Editing an antibody against an archaeal phage tail assembly protein

The target is a phage tail assembly protein from Archaea, possibly just one domain: MSELDILVGKPMTKNIGGVELTLHPLTLEDFDVAVQAASDDDQVRAKGIIALVKRTLEKSYPNEKNLMKKIGLRYMADLVTFCLEVNGLSGETTPLEKGGDQQMKSDSQG

The starting antibody Fv has heavy (HC) and light (LC) variable domains, each numbered sequentially: VH: EVQLVESGGGLIQPGGSLRLSCAASGLTFIPLFHHWVRQAPGKGLEWVSVLFLGVFKLYADSVKGRFTISRNNSKNTLYLQMNSLRAEDTAIYYCARSFSPYRQSWGQGTLVTVSS VL: DIQMTQSPSSVSASVGDRVTITCRASQGIGDYLAWYQQKPGKAPQLLIYAASSLQSGVPPRFSGSGSGTDFTLTITSLQPEDFASYYCQQRDFFLGYTFGGGTKVEIK

The two are predicted to dock like this:
């Protein structure tokens, strides 16, 4: 497994709303949501991105109940952006947080 | 590299309509935010509209009800439909796209002149 | 629309001067504030995002500070290429993306 460790995604940290938020990337188990989030259909893509945010938050904060019911809608744009970055769906090659881990995915350049 | 090219500007009479286009090329990612920003000659920047996730739209108060932002995903083109044009809408119109606060691409602008 | 009050509207300065530009939001915007530089006939260029984070490739003589409603852009030693117009922009999504009125930095 040591050679495959290069393929394991790394968490990222970002300040949102004055809170240091650390998110862990999803995995191949969540490929269904990644396919939805990449759809050419705007409604399908929006639903896929919302589902991706939900799963990313739940994976990153498994002991926090009902996060989607508590987090203010004001932070939606930042959370969408950050969740896509953590999961390599942004096209970004430079991490956002100071000196933090970088997310790496094979063939994510396209 | 991402390049944005606006088109569709020109001279129009007050009350007229015009549609601006912003074609993108060289994409390496799918941008989440699409903006129109304008600048009257010799004046400051004014945000006009944003399209987020392809479905969520916001407008500045000065253009609400008159302007409509939209896009065609297959052509990778952003539009601004401008109706009921006024003299104060005279400006260079920039399109911009962003994924994050620090990753932004801007076009070079297209001039819209509204006068008799 | 949220109001973004930027001052001064212009400043005459010499190379080496310290320049301070302020921006005030009519309601709290957290750190959702960007600063832009614009040269004549060109699109704006991002300098500062998230109130204080320096964009890649921007010289360290530029700095931003503030949160909530009051924000400052500082240029600590003005260089010839810094004579331009500067704009703040709030980026709290549901408030839109309103710009301040701009500050023209001119050579004395």
């Amino acid at each position: 497994m040591s050679e495959l460790d290069i393929l394991v995604g790394k968490p990222m940290t970002k300040n949102i709303g004055g809170v240091e938020l650390t998110l862990h990337p999803l995995t191949l188990e969540d490929f269904d949501v990644a396919v939805q989030a990449a759809s050419d259909d705007d409604q399908v893509r929006a639903k896929g991105i919302i589902a991706l945010v939900k799963r990313t938050l739940e994976k990153s904060y498994p002991n926090e109940k009902n996060l989607m019911k508590k987090i203010g809608l004001r932070y939606m744009a930042d959370l969408v952006t950050f969740c896509l970055e953590v999961n390599g769906l942004s096209g970004e090659t430079t991490p956002l947080e100071k000196g933090g881990d970088q997310q790496m995915k094979s063939d994510s350049q396209g | 590299e991402v390049q944005l090219v606006e088109s569709g500007g020109g001279l129009i009479q007050p009350g007229g309509s015009l549609r601006l286009s912003c074609a993108a090329s060289g994409l390496t990612f799918i941008p989440l935010f699409h903006h129109w920003v304008r600048q009257a000659p010799g004046k400051g920047l004014e945000w006009v509209s944003v399209l987020f996730l392809g479905v969520f739209k916001l407008y500045a108060d000065s253009v609400k009800g008159r302007f409509t932002i939209s896009r065609n995903n297959s052509k990778n083109t952003l539009y601004l439909q401008m109706n009921s044009l006024r003299a104060e809408d005279t400006a260079i119109y920039y399109c911009a796209r962003s994924f994050s606060p620090y990753r932004q691409s801007w076009g070079q602008g297209t001039l819209v002149t509204v006068s008799s | 629309d949220i109001q973004m009050t930027q001052s001064p509207s212009s400043v005459s300065a010499s190379v080496g001067d310290r320049v301070t530009i302020t921006c005030r939001a009519s309601q709290g915007i957290g750190d959702y504030l960007a600063w832009y530089q614009q040269k004549p006939g060109k699109a704006p260029q991002l300098l500062i995002y998230a109130a204080s984070s320096l964009q890649s490739g921007v010289p360290p003589r530029f700095s931003g500070s503030g949160s909530g409603t009051d924000f400052t852009l500082t240029i600590t030693s003005l260089q010839p290429e810094d004579f331009a117009s500067y704009y703040c922009q709030q980026r709290d999504f549901f408030l839109g993306y309103t710009f301040g009125g701009g500050t023209k930095v001119e050579i004395k």

All structures and changes in binding here are computed, not measured.

Is the variant with V to L at HC position 55 and Y to K at HC position 102 a stronger binder than the starting design? Prediction: no, about equivalent, so the starting design remains the current lead. In CDR-H2, HC L55 rests against target D42 as valine did. In CDR-H3, HC K102 gives up tyrosine's hydrogen bond to target E85. The binder shifts, and new contacts, including HC I30 against target S90 and G91, may compensate.

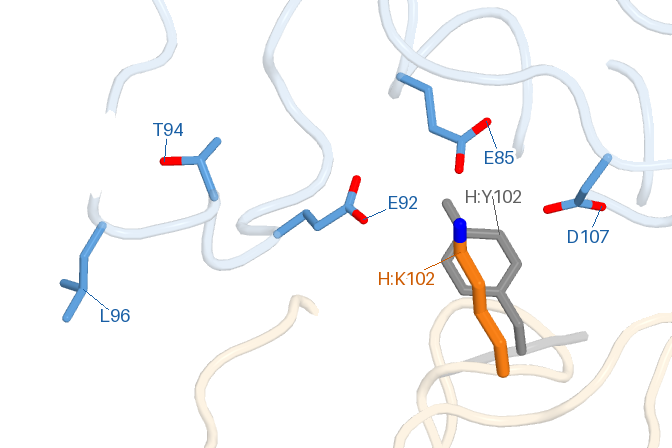
Y to K at HC position 102 near target E85 and D107, with the old side chain gray, the new orange and target residues blue. In every panel, a dashed line is a polar contact in that particular model; a bond that most other predictions lack is treated as absent in the text.

Would you expect F to D at HC position 29, F to K at HC position 52 and F to L at LC position 94 to destabilise the complex? Prediction: yes, it is likely destabilised. HC F29 lies against target G91, HC F52 covers target M76, A77 and V80, and LC F94 meets target L73, R74 and M76. The variant cannot be placed reliably, but a charged lysine seems ill suited to the nonpolar helix face under HC F52.

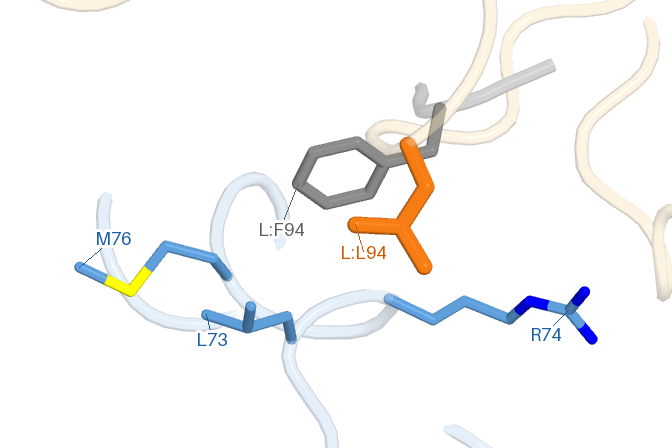
F to L at LC position 94, with target L73, R74 and M76.

Does combining F to N at HC position 29, L to T at HC position 53, F to W at HC position 99 and Y to R at LC position 32 improve binding? Prediction: no, it stays about the same. HC N29 and W99 only graze the target, while HC T53 trades packing on target I49 for a backbone hydrogen bond to target R45. LC R32 forms a salt bridge with target D78 but approaches the like-charged target R74. Gains and losses may cancel.

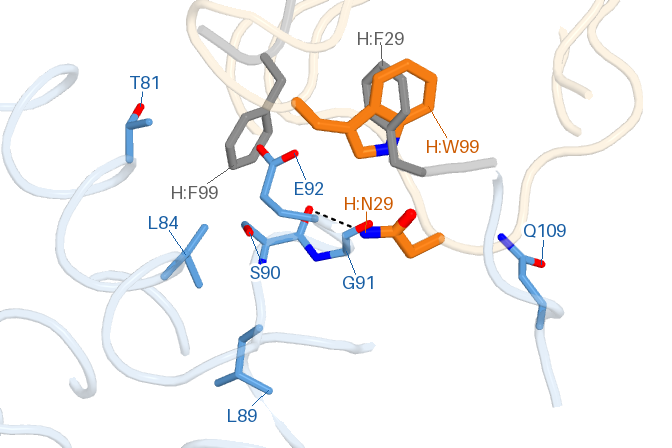
F to W at HC position 99 and F to N at HC position 29, with target T81, S90, G91 and E92.

Say whether L to H at HC position 32 with F to H at HC position 33 raises binding. Prediction: it doesn't; it lowers it greatly. In the current lead, these CDR-H1 residues pack against target L84 and A77. No dependable arrangement emerges for the variant; plausibly, paired histidines are too polar for this stretch of helix.

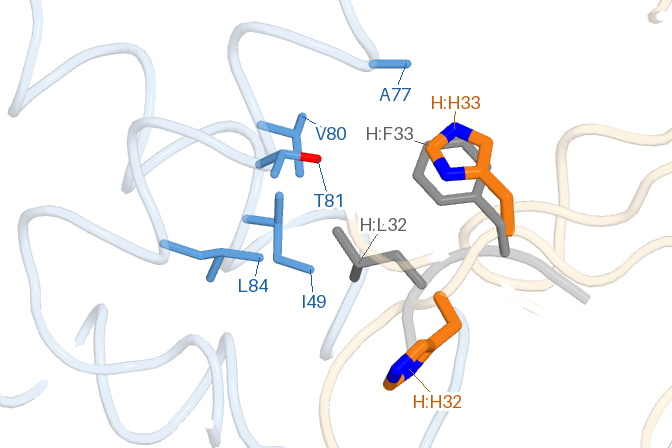
L to H at HC position 32 and F to H at HC position 33, with target A77, V80 and L84.

Is the variant with L to M at HC position 32 and G to N at LC position 30 a stronger binder than the current lead? Prediction: no, equivalent. Methionine, nonpolar like leucine, keeps the packing against target L84. LC N30, in CDR-L1, only brushes target G17, R74 and Y75, and apparently adds little.

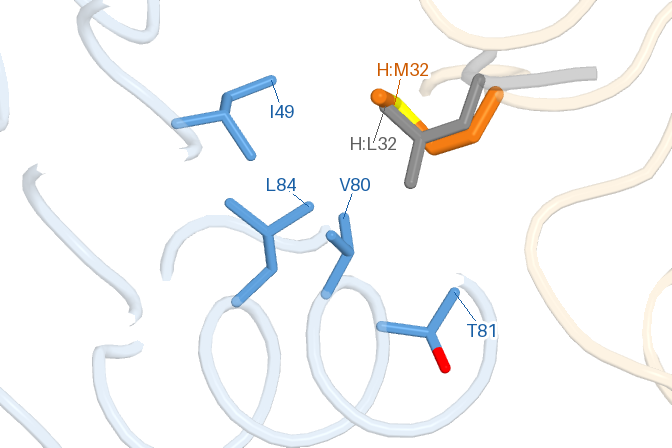
L to M at HC position 32, with target V80, T81 and L84.

Would you expect F to R at HC position 29, L to W at HC position 53 and Y to S at HC position 102 to destabilise the complex? Prediction: yes, it is likely destabilised. The original residues contact target G91, I49 and E85, respectively. Tryptophan may be too bulky beside target I49, but the variant's placement is too uncertain to single out a cause.

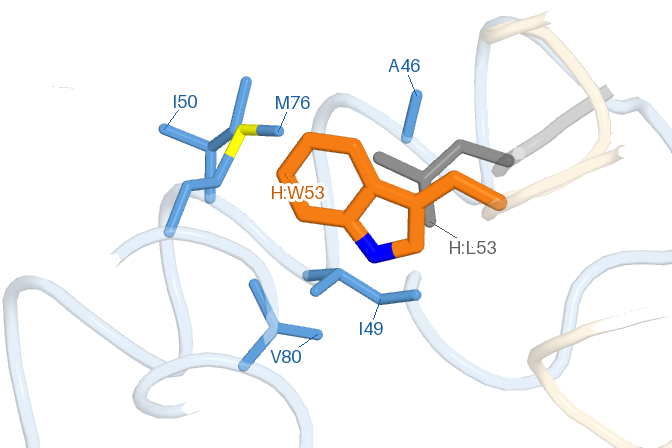
L to W at HC position 53, with target A46, I49 and V80.

Do F to Y at HC position 99, Y to W at HC position 102 and F to S at LC position 93 together improve binding? Prediction: no, the variant binds worse. HC F99 packs against target T81, L84, S90 and E92, with a backbone hydrogen bond to T81; tyrosine packs only against target G91. HC W102 loses the hydrogen bond to target E85, while LC position 93 stays peripheral. The reduced CDR-H3 contact may explain the drop.

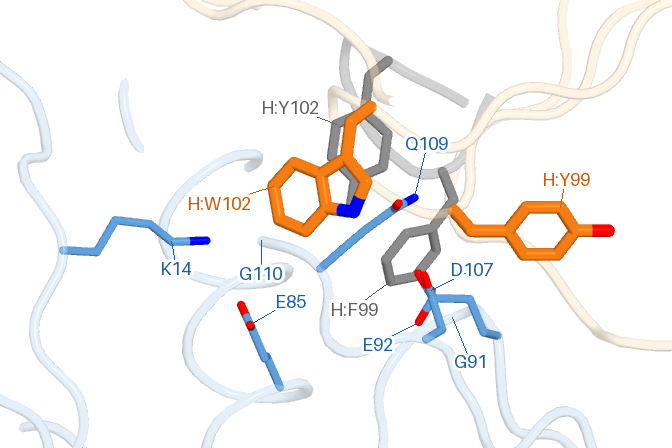
F to Y at HC position 99 and Y to W at HC position 102, with target E85, G91 and E92.

Say whether F to H at HC position 52, F to W at HC position 99, Y to L at LC position 32 and D to L at LC position 92 raise binding. Prediction: they don't; they lower it. HC H52 leaves the target's nonpolar patch, and HC W99 keeps only target E92. The LC leucines lie against target R74 but cannot supply the former hydrogen bond to target D78 or salt bridge to R74. Any of these losses could contribute.

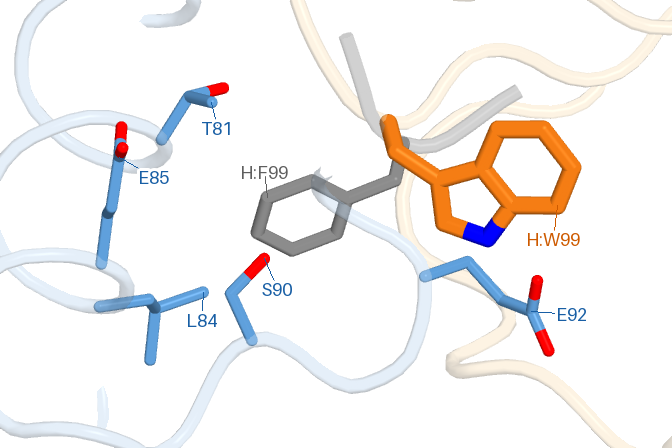
F to W at HC position 99, with target T81, L84 and E92.

Is the variant with T to R at HC position 28 and I to R at HC position 30 a stronger binder than the current lead? Prediction: yes, stronger, and it becomes the current lead. The original CDR-H1 residues hardly reach the target. As the binder shifts, HC R28 hydrogen-bonds to target Q102 and HC R30 packs against target G91, despite nearing the positive target R45. Arginine's reach probably helps engage this loop region.

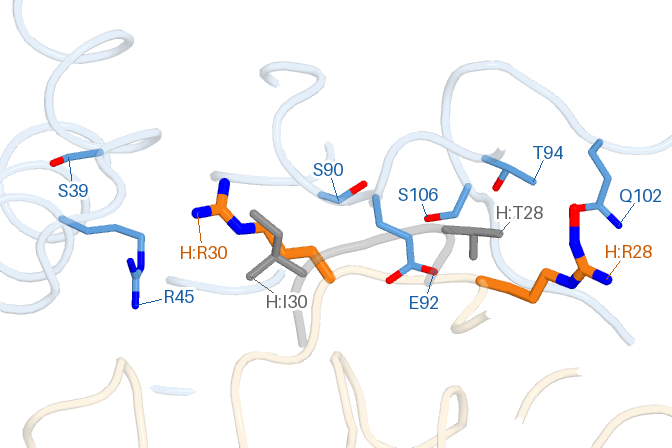
I to R at HC position 30 and T to R at HC position 28, with target R45, S90 and Q102 and the old binder overlaid on the new pose.

Would you expect F to Y at HC position 29 and G to D at LC position 30 to destabilise the complex? Prediction: yes, it is likely destabilised. HC position 29 makes only glancing contact either way. LC D30 gains a salt bridge to target R74, while HC V55 slips off target Q43. These contacts do not clearly explain the decline.

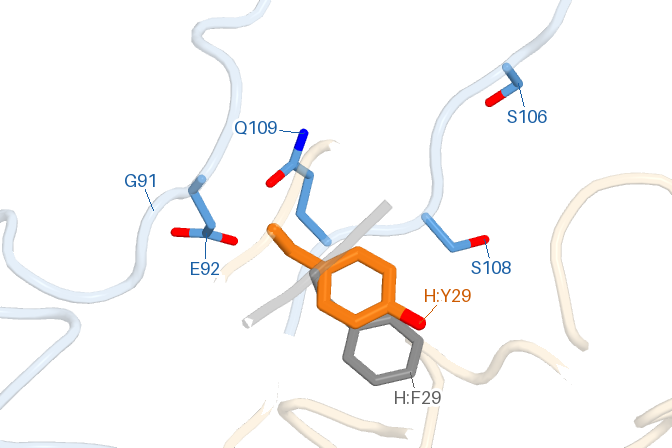
F to Y at HC position 29, with target G91 and E92.

Do R to S at HC position 28, P to S at HC position 31, Y to D at HC position 102 and S to N at LC position 53 improve binding? Prediction: no, it stays about the same. HC S28 exchanges the hydrogen bond to target Q102 for backbone pairing with target E92, and HC D102 abandons target E85. The other edited residues stay clear of the target. New contacts, including HC R30's hydrogen bond to the target A37 backbone, may offset the losses.

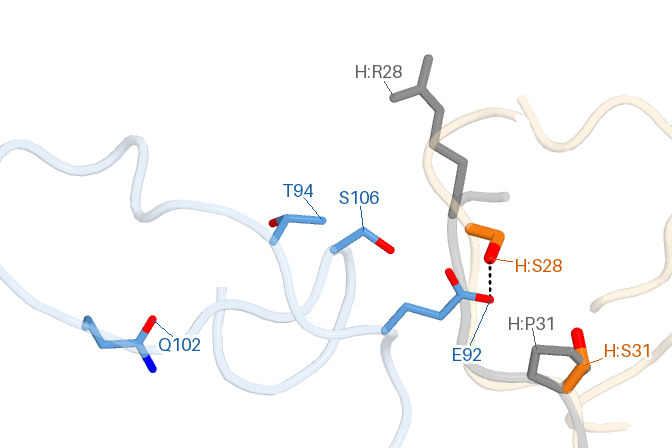
R to S at HC position 28 and P to S at HC position 31, with target E92 and Q102.

Say whether P to S at HC position 31, G to D at LC position 30, R to Q at LC position 91 and F to W at LC position 94 raise binding. Prediction: they do, and this variant becomes the current lead. In CDR-L3, LC W94 packs against target R74 and M76 and hydrogen-bonds to the target L73 backbone, which phenylalanine's ring cannot do. LC D30 forms a salt bridge with target R74; HC S31 and LC Q91 make no lasting contact. Enclosing R74 probably helps, though that salt bridge also appeared in the preceding weaker variant with LC D30.

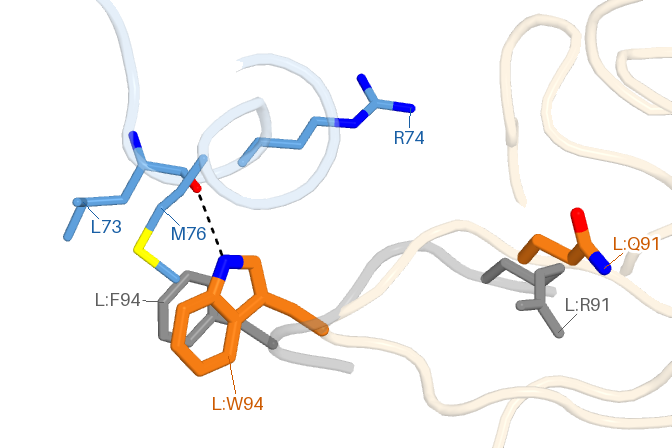
F to W at LC position 94 and R to Q at LC position 91, with target L73, R74 and M76.

Is the variant with R to Y at HC position 103, G to K at LC position 28 and D to E at LC position 92 a stronger binder than the current lead? Prediction: no, much weaker. LC E92 preserves the salt bridge to target R74, and LC K28 adds a backbone hydrogen bond there. However, HC Y103 loses arginine's hydrogen bond to target S90, and HC R30 releases target A37 and S90. The damage therefore seems to lie on the HC side.

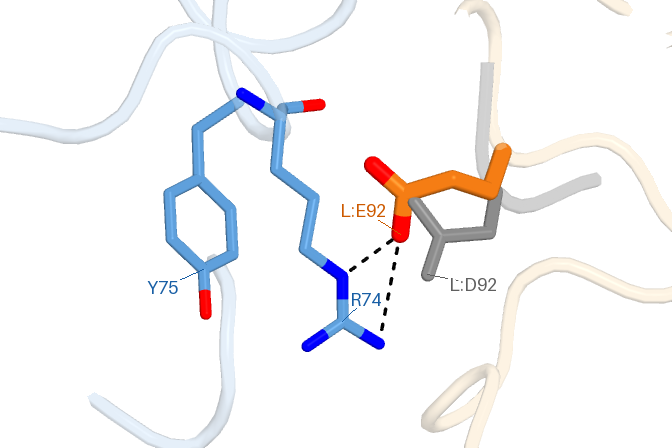
D to E at LC position 92, with target R74 and Y75.

Would you expect L to S at HC position 32, F to Y at HC position 56, D to L at LC position 30 and D to S at LC position 92 to destabilise the complex? Prediction: yes, probably severely. In the current lead, HC L32 packs against target T81 and L84, HC F56 meets target M76, and the LC aspartates pair with target R74. The variant has no trustworthy placement, but removing those charges and a nonpolar anchor could explain the fall.

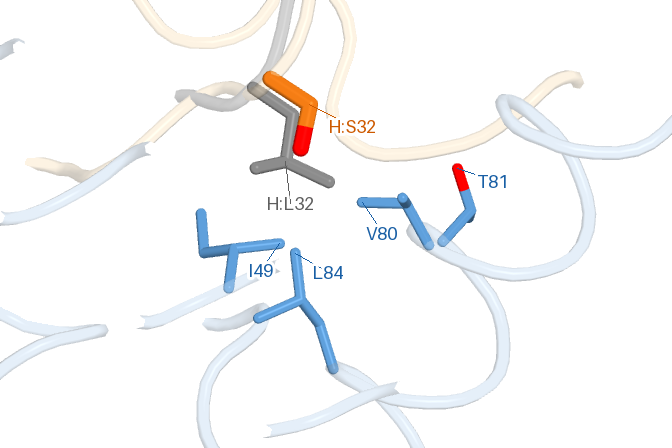
L to S at HC position 32, with target V80, T81 and L84.

Do F to Y at HC position 29, F to Q at HC position 33 and F to L at LC position 93 improve binding? Prediction: yes, binding goes up, making this the current lead. HC Y29 settles against target S90, which phenylalanine only skimmed, while HC Q33 and LC L93 ease away from target A77. Backbone hydrogen bonds form from HC R28 to target E92 and from HC F99 to target T81, perhaps outweighing the lost packing. HC Y29 also featured in a weaker variant, so context seems to matter.

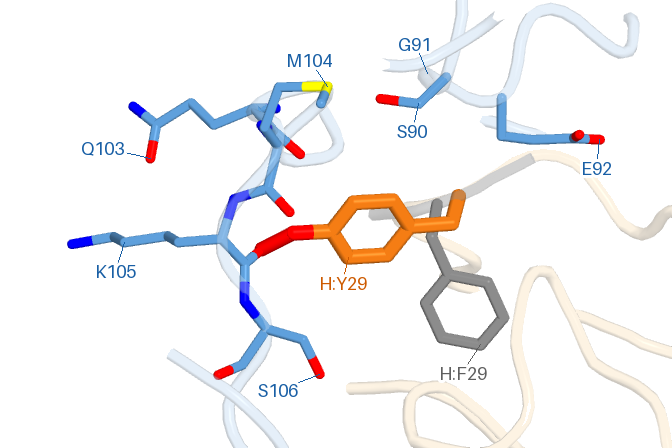
F to Y at HC position 29, with target S90, G91 and E92.

Say whether G to D at HC position 26, S to G at HC position 100, R to G at HC position 103 and L to N at LC position 95 raise binding. Prediction: they don't; they lower it sharply. HC R103 now forms a salt bridge with target E85, which glycine cannot replace. The other edited positions make little or no contact. CDR-H1 also loses its hold on target E92 and A37, and the added glycines may loosen CDR-H3.

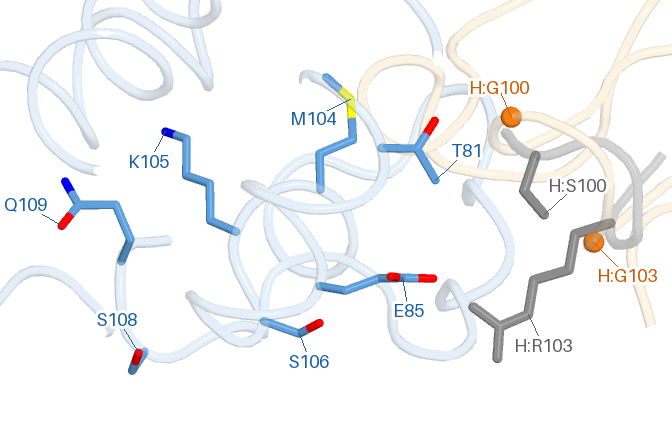
R to G at HC position 103 and S to G at HC position 100, with target T81 and E85.

The best design is the current lead, carrying R28, Y29, R30, S31 and Q33 in HC and D30, Q91, L93 and W94 in LC. It is predicted to bind far better than the start, with a confidently modelled interface: VH: EVQLVESGGGLIQPGGSLRLSCAASGLRYRSLQHHWVRQAPGKGLEWVSVLFLGVFKLYADSVKGRFTISRNNSKNTLYLQMNSLRAEDTAIYYCARSFSPYRQSWGQGTLVTVSS VL: DIQMTQSPSSVSASVGDRVTITCRASQGIDDYLAWYQQKPGKAPQLLIYAASSLQSGVPPRFSGSGSGTDFTLTITSLQPEDFASYYCQQQDLWLGYTFGGGTKVEIK

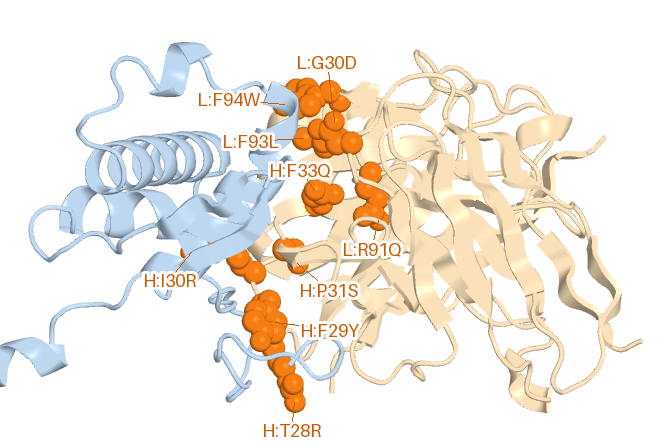
The final complex, with the target pale blue, the binder pale orange and side chains that differ from the start as orange spheres.

The predictions favor nonpolar side chains along the target helix from A77 to L84: leucine or methionine at HC position 32 and phenylalanine at HC positions 52 and 99. Around target R74, they favor the acidic LC D30 and D92, with LC W94 packing alongside and LC Y32 hydrogen-bonding to target D78. HC R30 anchors the backbones of target A37, L89 and S90, and HC R103 supplies a positive partner for target E85. HC position 102 appears more forgiving.

They disfavor polar residues at HC positions 32 and 52, replacing HC R103, and stripping the negative charges beside target R74. Because every variant combines edits, these preferences are inferences, and no single edit has been tested alone.